# Mutating a nanobody against coiled-coil-helix-coiled-coil-helix domain-containing protein 7

The nanobody covers a mostly helical surface of coiled-coil-helix-coiled-coil-helix domain-containing protein 7 from Neoptera, along with a loop near the target's C-terminus. All structures and binding changes described here come from computation, with nothing measured at the bench.

Target sequence: MPKVHLPADNPCALEHESSLKCLSRNHYDKDKCALFFANYTNCQKFWTSVRHERKRNGISPELPPAAERDKIKAEHIKTKPE

Starting nanobody: QVQLQESGGGLVQAGGSLRLSCTTSGFTSNISINSWFRQAPGEEREFVGAISSSTSVTDYADSVKGRFTISRDNAKNTFYLQMNSLKTEDTAVYYCAKFFFGGDIRSPSSIHYWGQGTQVTVSS

In silico complex, binder last:
Amino acid sequence: MPKVHLPADNPCALEHESSLKCLSRNHYDKDKCALFFANYTNCQKFWTSVRHERKRNGISPELPPAAERDKIKAEHIKTKPE
Amino acid sequence: QVQLQESGGGLVQAGGSLRLSCTTSGFTSNISINSWFRQAPGEEREFVGAISSSTSVTDYADSVKGRFTISRDNAKNTFYLQMNSLKTEDTAVYYCAKFFFGGDIRSPSSIHYWGQGTQVTVSS
């Protein structure tokens, strides 16, 4: 099946799809899916922050390649050195 | 190290109340979801409820809706489970948990970090 209408490289595609599936299961009752929306927003905020950090440091590409994302995510959930 | 510590478990009569606390440390970001799960003997861990660490958006399992409330105190790195109108079927080990994002947010398999658990026993 062709992948029409998907963003070319959305690091939050799974979280987005999870929120849409929640809405479909619950007859678009947004209150029942509020945590799924928060999950998607958390993902968006995280990768936006990573993109900005990489831009400031001159790192390309600004959005990390898909293969690196699990490692980058794990590194950011630990205590920051300082 | 990332750590989660539960407290407040114990024995309580049916109809009573109990408040659990989860103190967290070692996290660098407030973009996470703080949750409670529970596990009765012989059963799988089941979702109880969750709260976003950056907003006050919450979600609860149907079995506890209206009886349990999750809240947070970000200044103390602590989130809470207030359990009211307790029933004998609420007897379980309660786990606090934390994840950033991803997967099925109600599934135990999506959780990045678990506490050690605290026993709640509801007697009739």
């Amino acid at each position: 099946m062709p992948k029409v209408h998907l963003p070319a490289d959305n690091p939050c595609a799974l979280e987005h799809e999870s929120s849409l599936k929640c809405l479909s299961r619950n007859h678009y009752d947004k209150d029942k899916c509020a945590l799924f929306f928060a999950n998607y927003t958390n993902c968006q905020k995280f990768w936006t922050s990573v993109r900005h950090e990489r831009k400031r440091n001159g790192i390309s590409p600004e959005l990390p390649p898909a293969a690196e994302r699990d490692k980058i995510k794990a590194e950011h959930i630990k205590t920051k050195p300082e | 190290q990332v750590q989660l510590q539960e407290s407040g478990g114990g024995l309580v009569q049916a109809g009573g109340s109990l408040r659990l606390s989860c103190t967290t440390s070692g996290f660098t970001s407030n973009i996470s979801i703080n949750s409670w799960f529970r596990q009765a003997p012989g059963e799988e861990r089941e979702f109880v409820g969750a709260i976003s660490s950056s907003t006050s958006v919450t979600d609860y399992a149907d079995s506890v809706k209206g009886r349990f409330t999750i809240s947070r105190d970000n200044a103390k790195n602590t989130f809470y489970l207030q359990m009211n109108s307790l029933k004998t079927e609420d007897t379980a080990v309660y786990y606090c948990a934390k994840f950033f994002f991803g997967g099925d947010i109600r599934s135990p398999s999506s959780i990045h970090y678990w506490g050690q658990g605290t026993q709640v026993t509801v007697s009739s």

Residues are numbered sequentially along each chain, without an antibody numbering scheme. At the start, the nanobody's three binding loops converge on target Leu35. CDR1 also reaches the target loop around Thr79, while CDR3 spans Asn39, Phe46 and Ile77. Each step mutates the template, meaning the best design so far, and is compared with it. Mutations are always in the binder.

Step 1. Ser52→Phe enlarges a CDR2 residue that only grazes target Leu35, Ala38 and Asn42. Predicted binding is essentially unchanged, and the template stays. The ring rests on Leu35 and Ala38, but binder Ile31 loses target Lys45 and Phe46, so gains and losses may cancel.

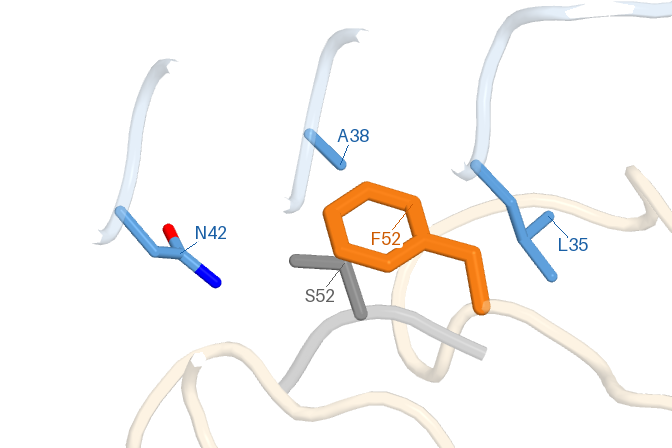
Ser52→Phe beside target Leu35, Ala38 and Asn42, with the old side chain gray, the new one orange and target residues blue. Each close-up shows one of several predicted models, with close polar atoms joined by dashes; a bond that most other predictions lack is treated as absent in the text.

Step 2. Ile33→Val in CDR1 comes with Ile105→Pro and His112→Asp in CDR3. Both isoleucines touch target Leu35 and Asn39, Ile105 also meets Phe36, and His112 brushes Lys73. The variant is predicted to bind better and becomes the template. Val33 keeps Leu35, Pro105 keeps its predecessor's partners, and Asp112 forms a salt bridge with Lys73 while touching target Ile77. Binder Gly103 gains a backbone hydrogen bond to target Ser18, and binder Arg106 meets Phe36. Charge pairing and a stiffer loop may both help, though this step cannot separate them.

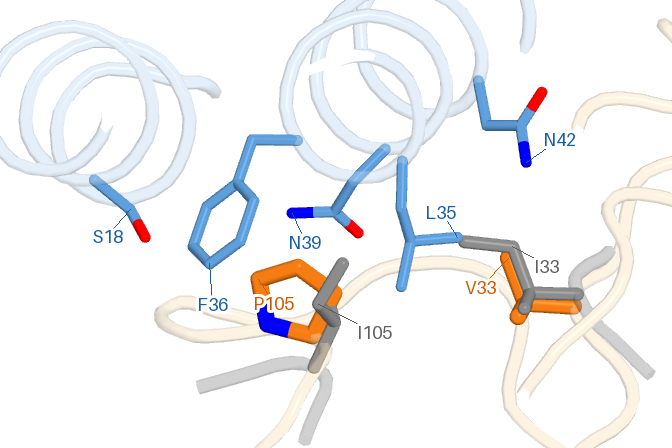
Ile105→Pro and Ile33→Val near target Ser18, Leu35, Phe36 and Asn39.

Step 3. Gly26→Tyr and Thr28→Ser alter CDR1, and Ala50→Val alters CDR2. Gly26 shares a backbone hydrogen bond with target Thr79, Thr28 skims His76, Lys78 and Thr79, and Ala50 touches Leu35. The modelled interaction gets much weaker, so none is kept. Tyr26 lies against target Lys80 and Pro81 without the backbone bond, Ser28 grazes Glu82, and Val50 still meets Leu35. Losing the backbone pairing is one plausible cause.

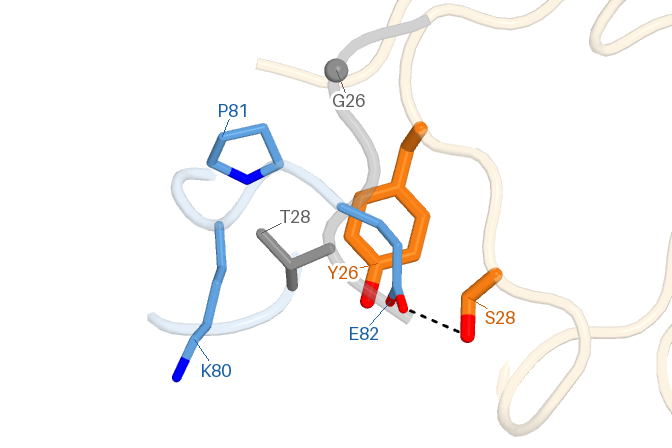
Gly26→Tyr and Thr28→Ser near target Lys80, Pro81 and Glu82, with the old binder overlaid on the new pose.

Step 4. Gly102→Asn adds a side chain where the CDR3 backbone hydrogen-bonds to target Asn39. The variant is predicted to bind about as well, and glycine stays. The bond survives, as it needs no particular side chain. Binder Phe101 gains contact with Asn39 while binder Asp112 loses target Ile77, perhaps an even trade.

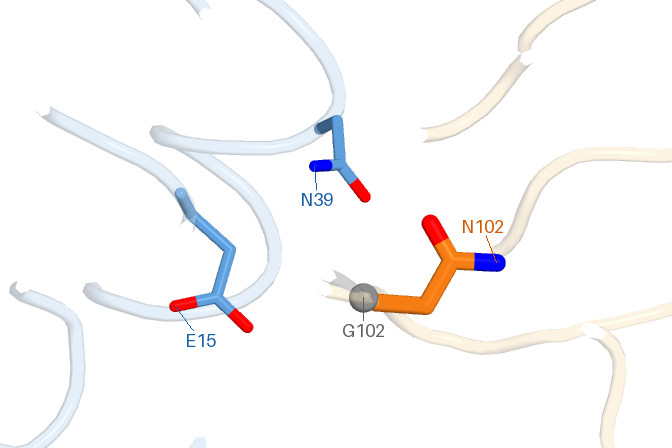
Gly102→Asn with target Glu15 and Asn39.

Step 5. Ser52→Leu replaces the CDR2 serine, which lightly touches target Ala38 and Asn42. Predicted binding is improved, and this becomes the template. Leu52 settles against Ala38, and the backbone of binder Ile31 gains a hydrogen bond to Asn42. Leucine may cover alanine's small nonpolar surface more comfortably than the bulkier, more rigid phenylalanine.

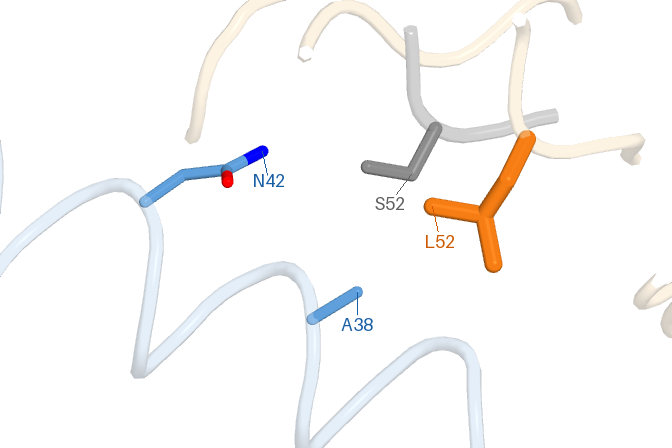
Ser52→Leu beside target Ala38 and Asn42.

Step 6. Pro105→Tyr, Arg106→Lys and Asp112→Trp all fall in CDR3. Pro105 sits against target Leu35, Phe36 and Asn39, Arg106 touches Phe36, and Asp112 now only brushes Lys73 and Ile77. This design is predicted to bind far more weakly and is dropped. The binder shifts: Tyr105 keeps only Leu35, Lys106 has no stable partner, and Trp112 meets target Phe46 and Ile77. The large rings may dislodge the loop from Phe36.

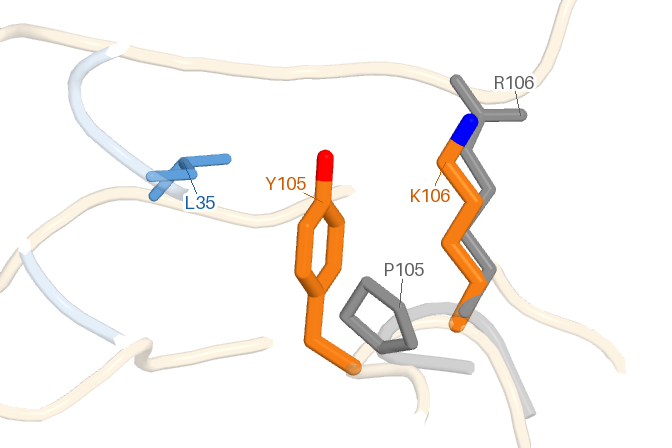
Pro105→Tyr and Arg106→Lys near target Leu35, with the old binder superimposed on the new pose.

Step 7. Ser29→Phe and Ser32→Gly in CDR1 accompany Leu52→Ser in CDR2. Ser29 grazes target Glu82, Ser32 makes no lasting contact, and Leu52 covers Ala38. Predicted binding is sharply reduced, and the template stands. In a shifted pose, Phe29 finds no steady partner, the Gly32 backbone bonds to target Asn42, and Ser52 hardly reaches Ala38. Binder Ile31 and Phe100 lose their backbone bonds to Asn42. Undoing step 5 probably contributes, though the CDR1 mutations may too.

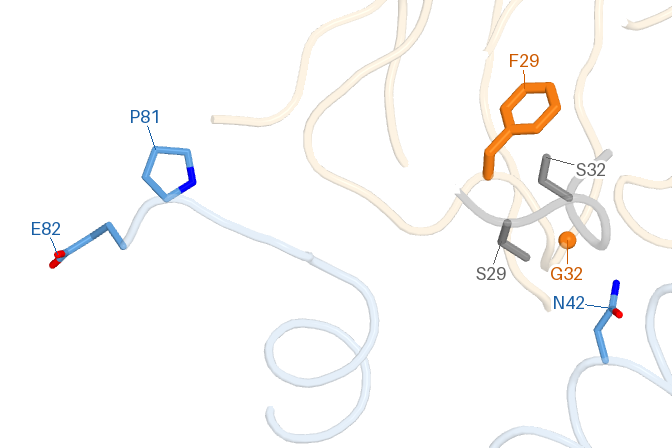
Ser29→Phe and Ser32→Gly with target Asn42, Pro81 and Glu82.

Step 8. Pro105→Ile restores the starting CDR3 residue where proline touches target Leu35, Phe36 and Asn39. The variant is predicted to bind much worse, so proline stays. Isoleucine reaches the same partners, but binder Val33, Phe47 and Ala50 all lose Leu35. Proline's compact ring may let these other residues close around the target leucine.

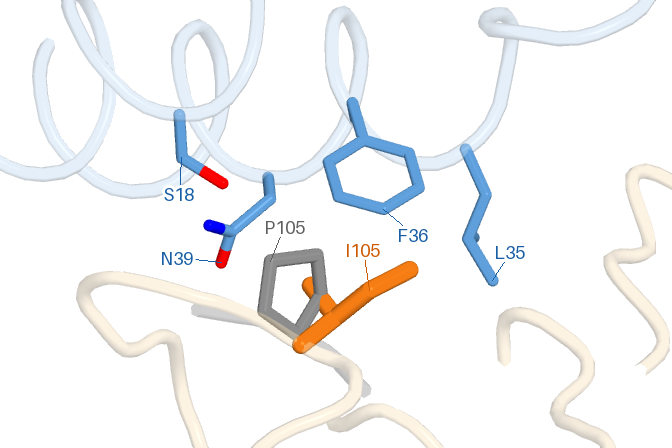
Pro105→Ile among target Ser18, Leu35, Phe36 and Asn39.

Step 9. Asp59→Trp in CDR2 joins Phe100→Val and Gly102→Asn in CDR3. Asp59 touches target Leu35 and Phe100 touches Ile77, while the backbones of Phe100 and Gly102 bond to Asn42 and Asn39, respectively. The modelled interaction weakens greatly, and the set is discarded. Val100 and Asn102 preserve those contacts, but Trp59 trades Leu35 for a hydrogen bond to the backbone of target Lys32. Binder Ala50 also loses Leu35, suggesting that looser packing there is part of the cost.

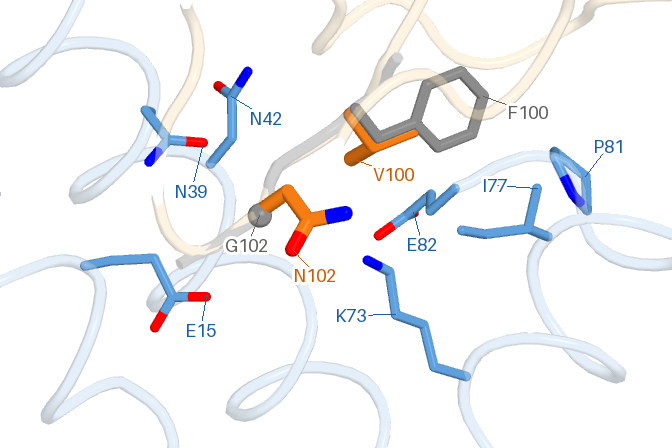
Phe100→Val and Gly102→Asn amid target residues including Asn39, Asn42, Lys73 and Ile77.

Step 10. Asn30→Ser and Ile31→Ser in CDR1 are combined with Pro105→Ile. Asn30 has no steady partner, Ile31 touches target Glu82 and bonds through its backbone to Asn42, and Pro105 meets Leu35, Phe36 and Asn39. Predicted binding is about the same, so the template remains. Ser31 keeps the backbone bond and Ile105 keeps proline's partners. The serines appear to offset the penalty seen in step 8, although the contacts do not show how.

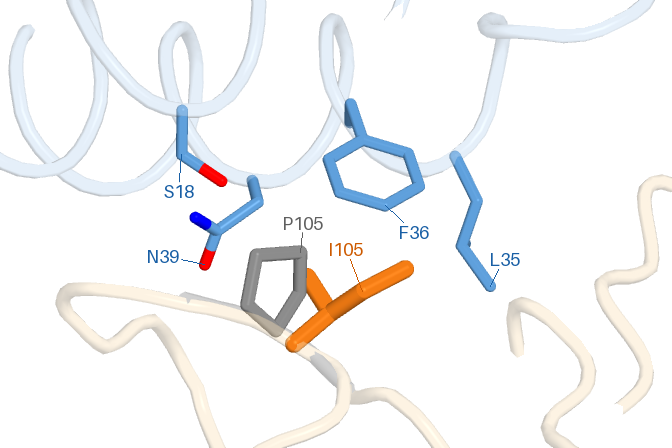
Pro105→Ile with target Ser18, Leu35, Phe36 and Asn39.

Step 11. Asp112→Arg reverses the charge of a CDR3 residue in light contact with target Lys73 and Ile77. The design is predicted to bind more weakly, and aspartate is retained. Arg112 merely skims target Ala74. A positive charge near Lys73 probably replaces attraction with repulsion.

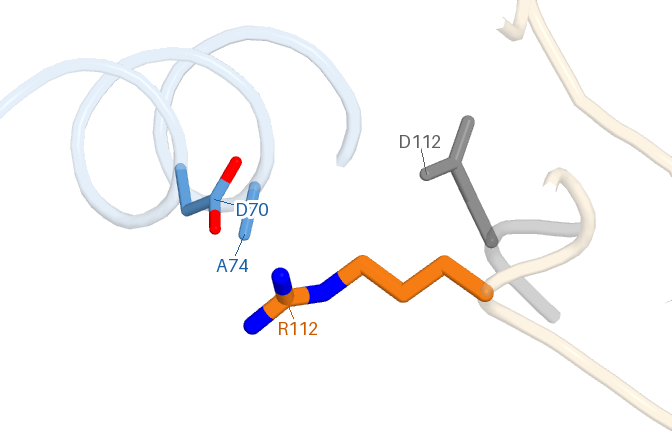
Asp112→Arg near target Asp70 and Ala74, with the old binder overlaid on the new pose.

Step 12. Ser29→Gly removes a CDR1 side chain that just reaches target Glu82. The modelled interaction holds steady, and the template is kept. Glycine grazes Glu82 in the same way, suggesting that the serine side chain contributes little.

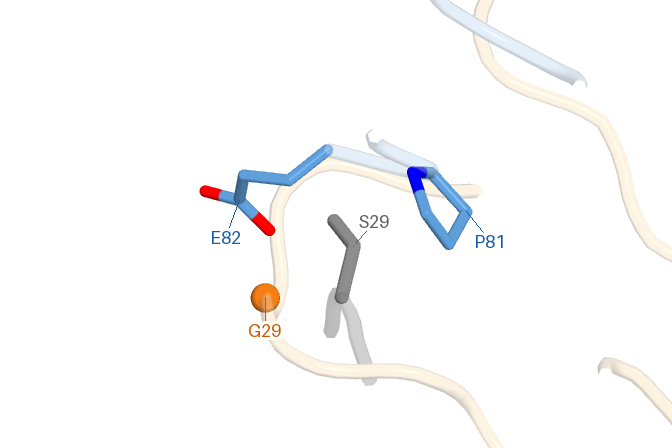
Ser29→Gly beside target Pro81 and Glu82.

Step 13. Asp59→Tyr in CDR2 comes with Phe101→Leu and Pro105→Asn in CDR3. Asp59 touches target Leu35, and Pro105 touches Leu35, Phe36 and Asn39. Phe101 nestles among target Glu15, Asn39, Asn42, Cys43, Phe46, Trp47 and Lys73. Predicted binding is greatly reduced, and nothing is carried forward. The binder cannot be placed reliably, so its new contacts are unknown. Removing a well-surrounded aromatic ring together with the proline could deprive CDR3 of its main supports.

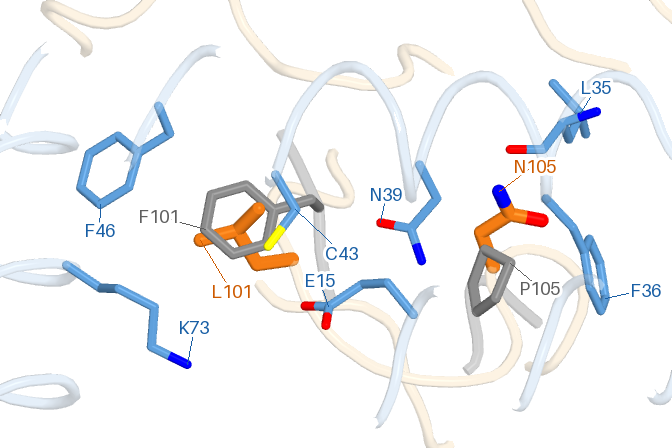
Phe101→Leu and Pro105→Asn with target residues including Leu35, Phe36, Cys43 and Phe46.

Step 14. Asp59→Trp, this time alone, enlarges a CDR2 residue lying against target Leu35. The variant is predicted to bind worse and is set aside. Trp59 touches Leu35 and hydrogen-bonds to the backbone of target Lys32, but binder Val33 loses Leu35. The bulky ring may disturb the shared packing by more than its new bond repays.

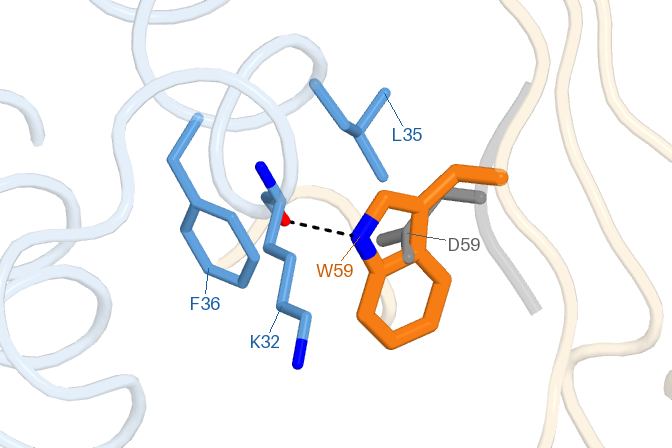
Asp59→Trp near target Lys32, Leu35 and Phe36.

Step 15. Val33→Asn puts a polar side chain where CDR1 touches target Leu35. Predicted binding hardly moves, and valine stays. Asn33 leaves Leu35 and brushes target Asn42, while binder Leu52 gains target Ala34. The Val33 contact thus seems dispensable here, so its loss alone may not explain step 14.

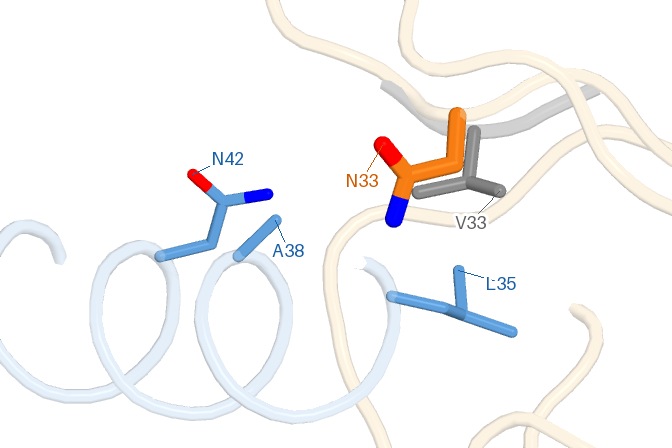
Val33→Asn with target Leu35, Ala38 and Asn42.

Step 16. Gly102→Asn is made in a template that now carries Leu52, with the glycine backbone still bonded to target Asn39. The modelled interaction gets weaker, so glycine remains. Asn102 keeps the bond, and the contacts offer no clear explanation. Comparison with step 4 shows that a mutation's predicted effect can depend on its template.

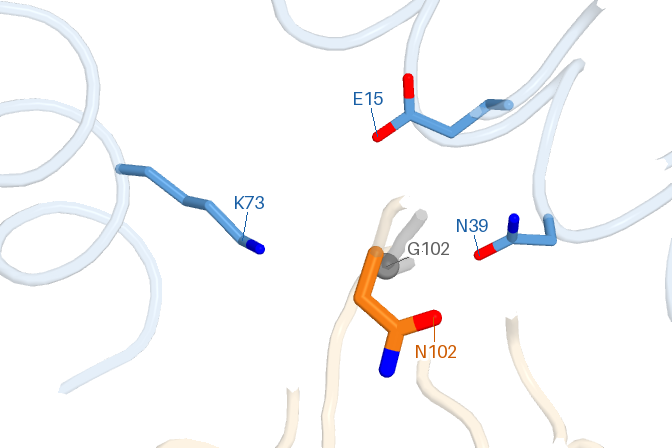
Gly102→Asn beside target Glu15, Asn39 and Lys73.

Step 17. Ile31→Pro changes a CDR1 residue that touches target Glu82 and bonds through its backbone to Asn42. The variant is predicted to bind more tightly and becomes the template. Pro31 rests against Asn42, although both it and binder Phe100 now lack their backbone bonds to that residue. Binder Gly26 regains hydrogen bonding with target Thr79, and framework Val2 meets target Lys78. Proline restricts backbone rotation and may hold CDR1 in a shape suited to the target's C-terminal loop.

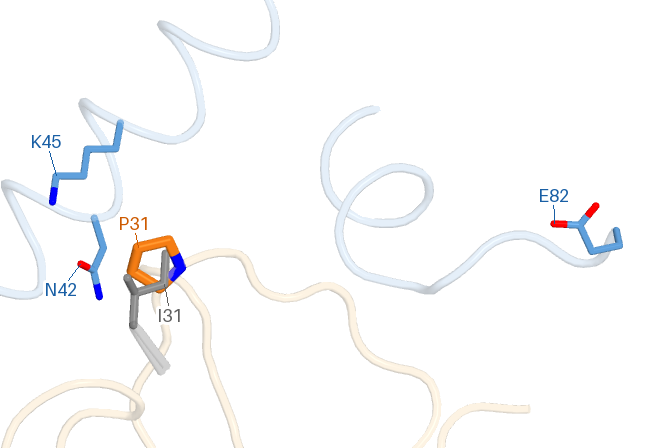
Ile31→Pro near target Asn42, Lys45 and Glu82.

Step 18. Gly103→Trp adds a large ring where the CDR3 backbone hydrogen-bonds to target Ser18. Predicted binding is reduced, and the mutation is dropped. Trp103 keeps the bond and reaches target Leu14, but binder Asp112 loses target Ile77. Accommodating tryptophan may strain the loop enough to outweigh the added contact.

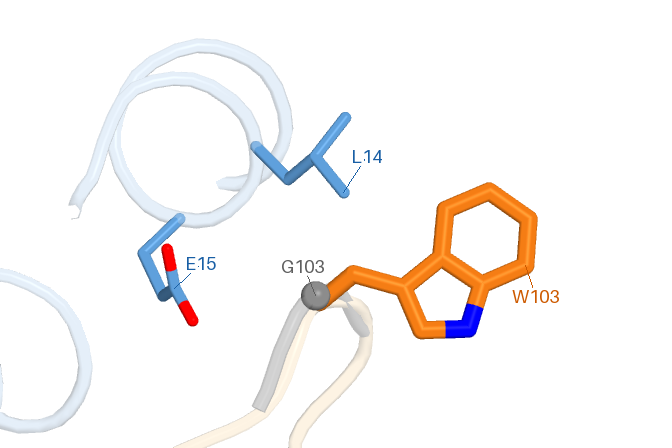
Gly103→Trp beside target Leu14 and Glu15.

Step 19. Thr28→Leu in CDR1 accompanies Gly102→Leu and Asp112→Gln in CDR3. Thr28 hydrogen-bonds to the backbone of target His76 and Ile77 and lies along Ile77 to Thr79. Gly102 bonds to target Asn39, and Asp112 pairs with Lys73 and touches Ile77. The design is predicted to bind about equally well, leaving the template in place. Leu28 retains the packing and a backbone bond to Ile77, Leu102 keeps its bond, and Gln112 only grazes Ala74 and Ile77. Renewed contacts from binder Phe100 and Phe101 may offset the lost hydroxyl bonds and salt bridge.

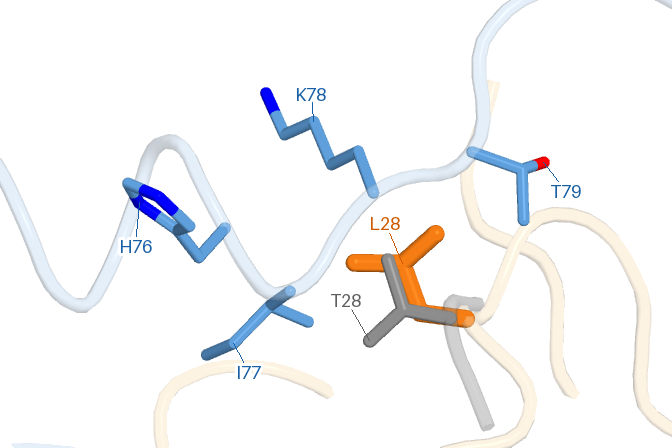
Thr28→Leu along target His76, Ile77, Lys78 and Thr79.

The best design overall is the template from step 17, carrying Ile31→Pro, Ile33→Val, Ser52→Leu, Ile105→Pro and His112→Asp. It is predicted to bind far better than the start, and its interface is modelled with confidence.

Final nanobody: QVQLQESGGGLVQAGGSLRLSCTTSGFTSNPSVNSWFRQAPGEEREFVGAILSSTSVTDYADSVKGRFTISRDNAKNTFYLQMNSLKTEDTAVYYCAKFFFGGDPRSPSSIDYWGQGTQVTVSS

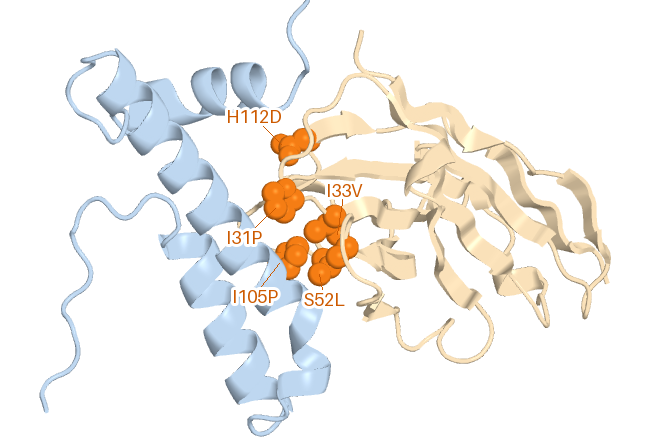
The final complex, with the target pale blue, the binder pale orange and side chains that differ from the start as orange spheres.

Against this target, the predictions favor compact side chains gathered around target Leu35 and Phe36. Proline suits binder position 105, where isoleucine matches it only alongside CDR1 mutations, and binder Val33, Ala50 and Asp59 complete the patch. Leucine at 52 covers target Ala38, with a predicted benefit that phenylalanine lacks. Binder Phe101 sets an aromatic ring against target Cys43, Phe46, Trp47 and Lys73 and looks worth preserving, though it is never mutated alone.

Toward the target's C-terminus, the predictions favor proline at binder position 31, with Gly26 and Thr28 pairing with the backbone of target Thr79 and Ile77. Aspartate at 112 complements target Lys73, although neutral glutamine is tolerated in one combination. Glycines at 102 and 103 are the safest choices for the backbone bonds to target Asn39 and Ser18, even if 102 sometimes accepts more. The changes to avoid are arginine at 112 and tryptophan at 59 or 103, where even added contacts come with weaker predicted binding.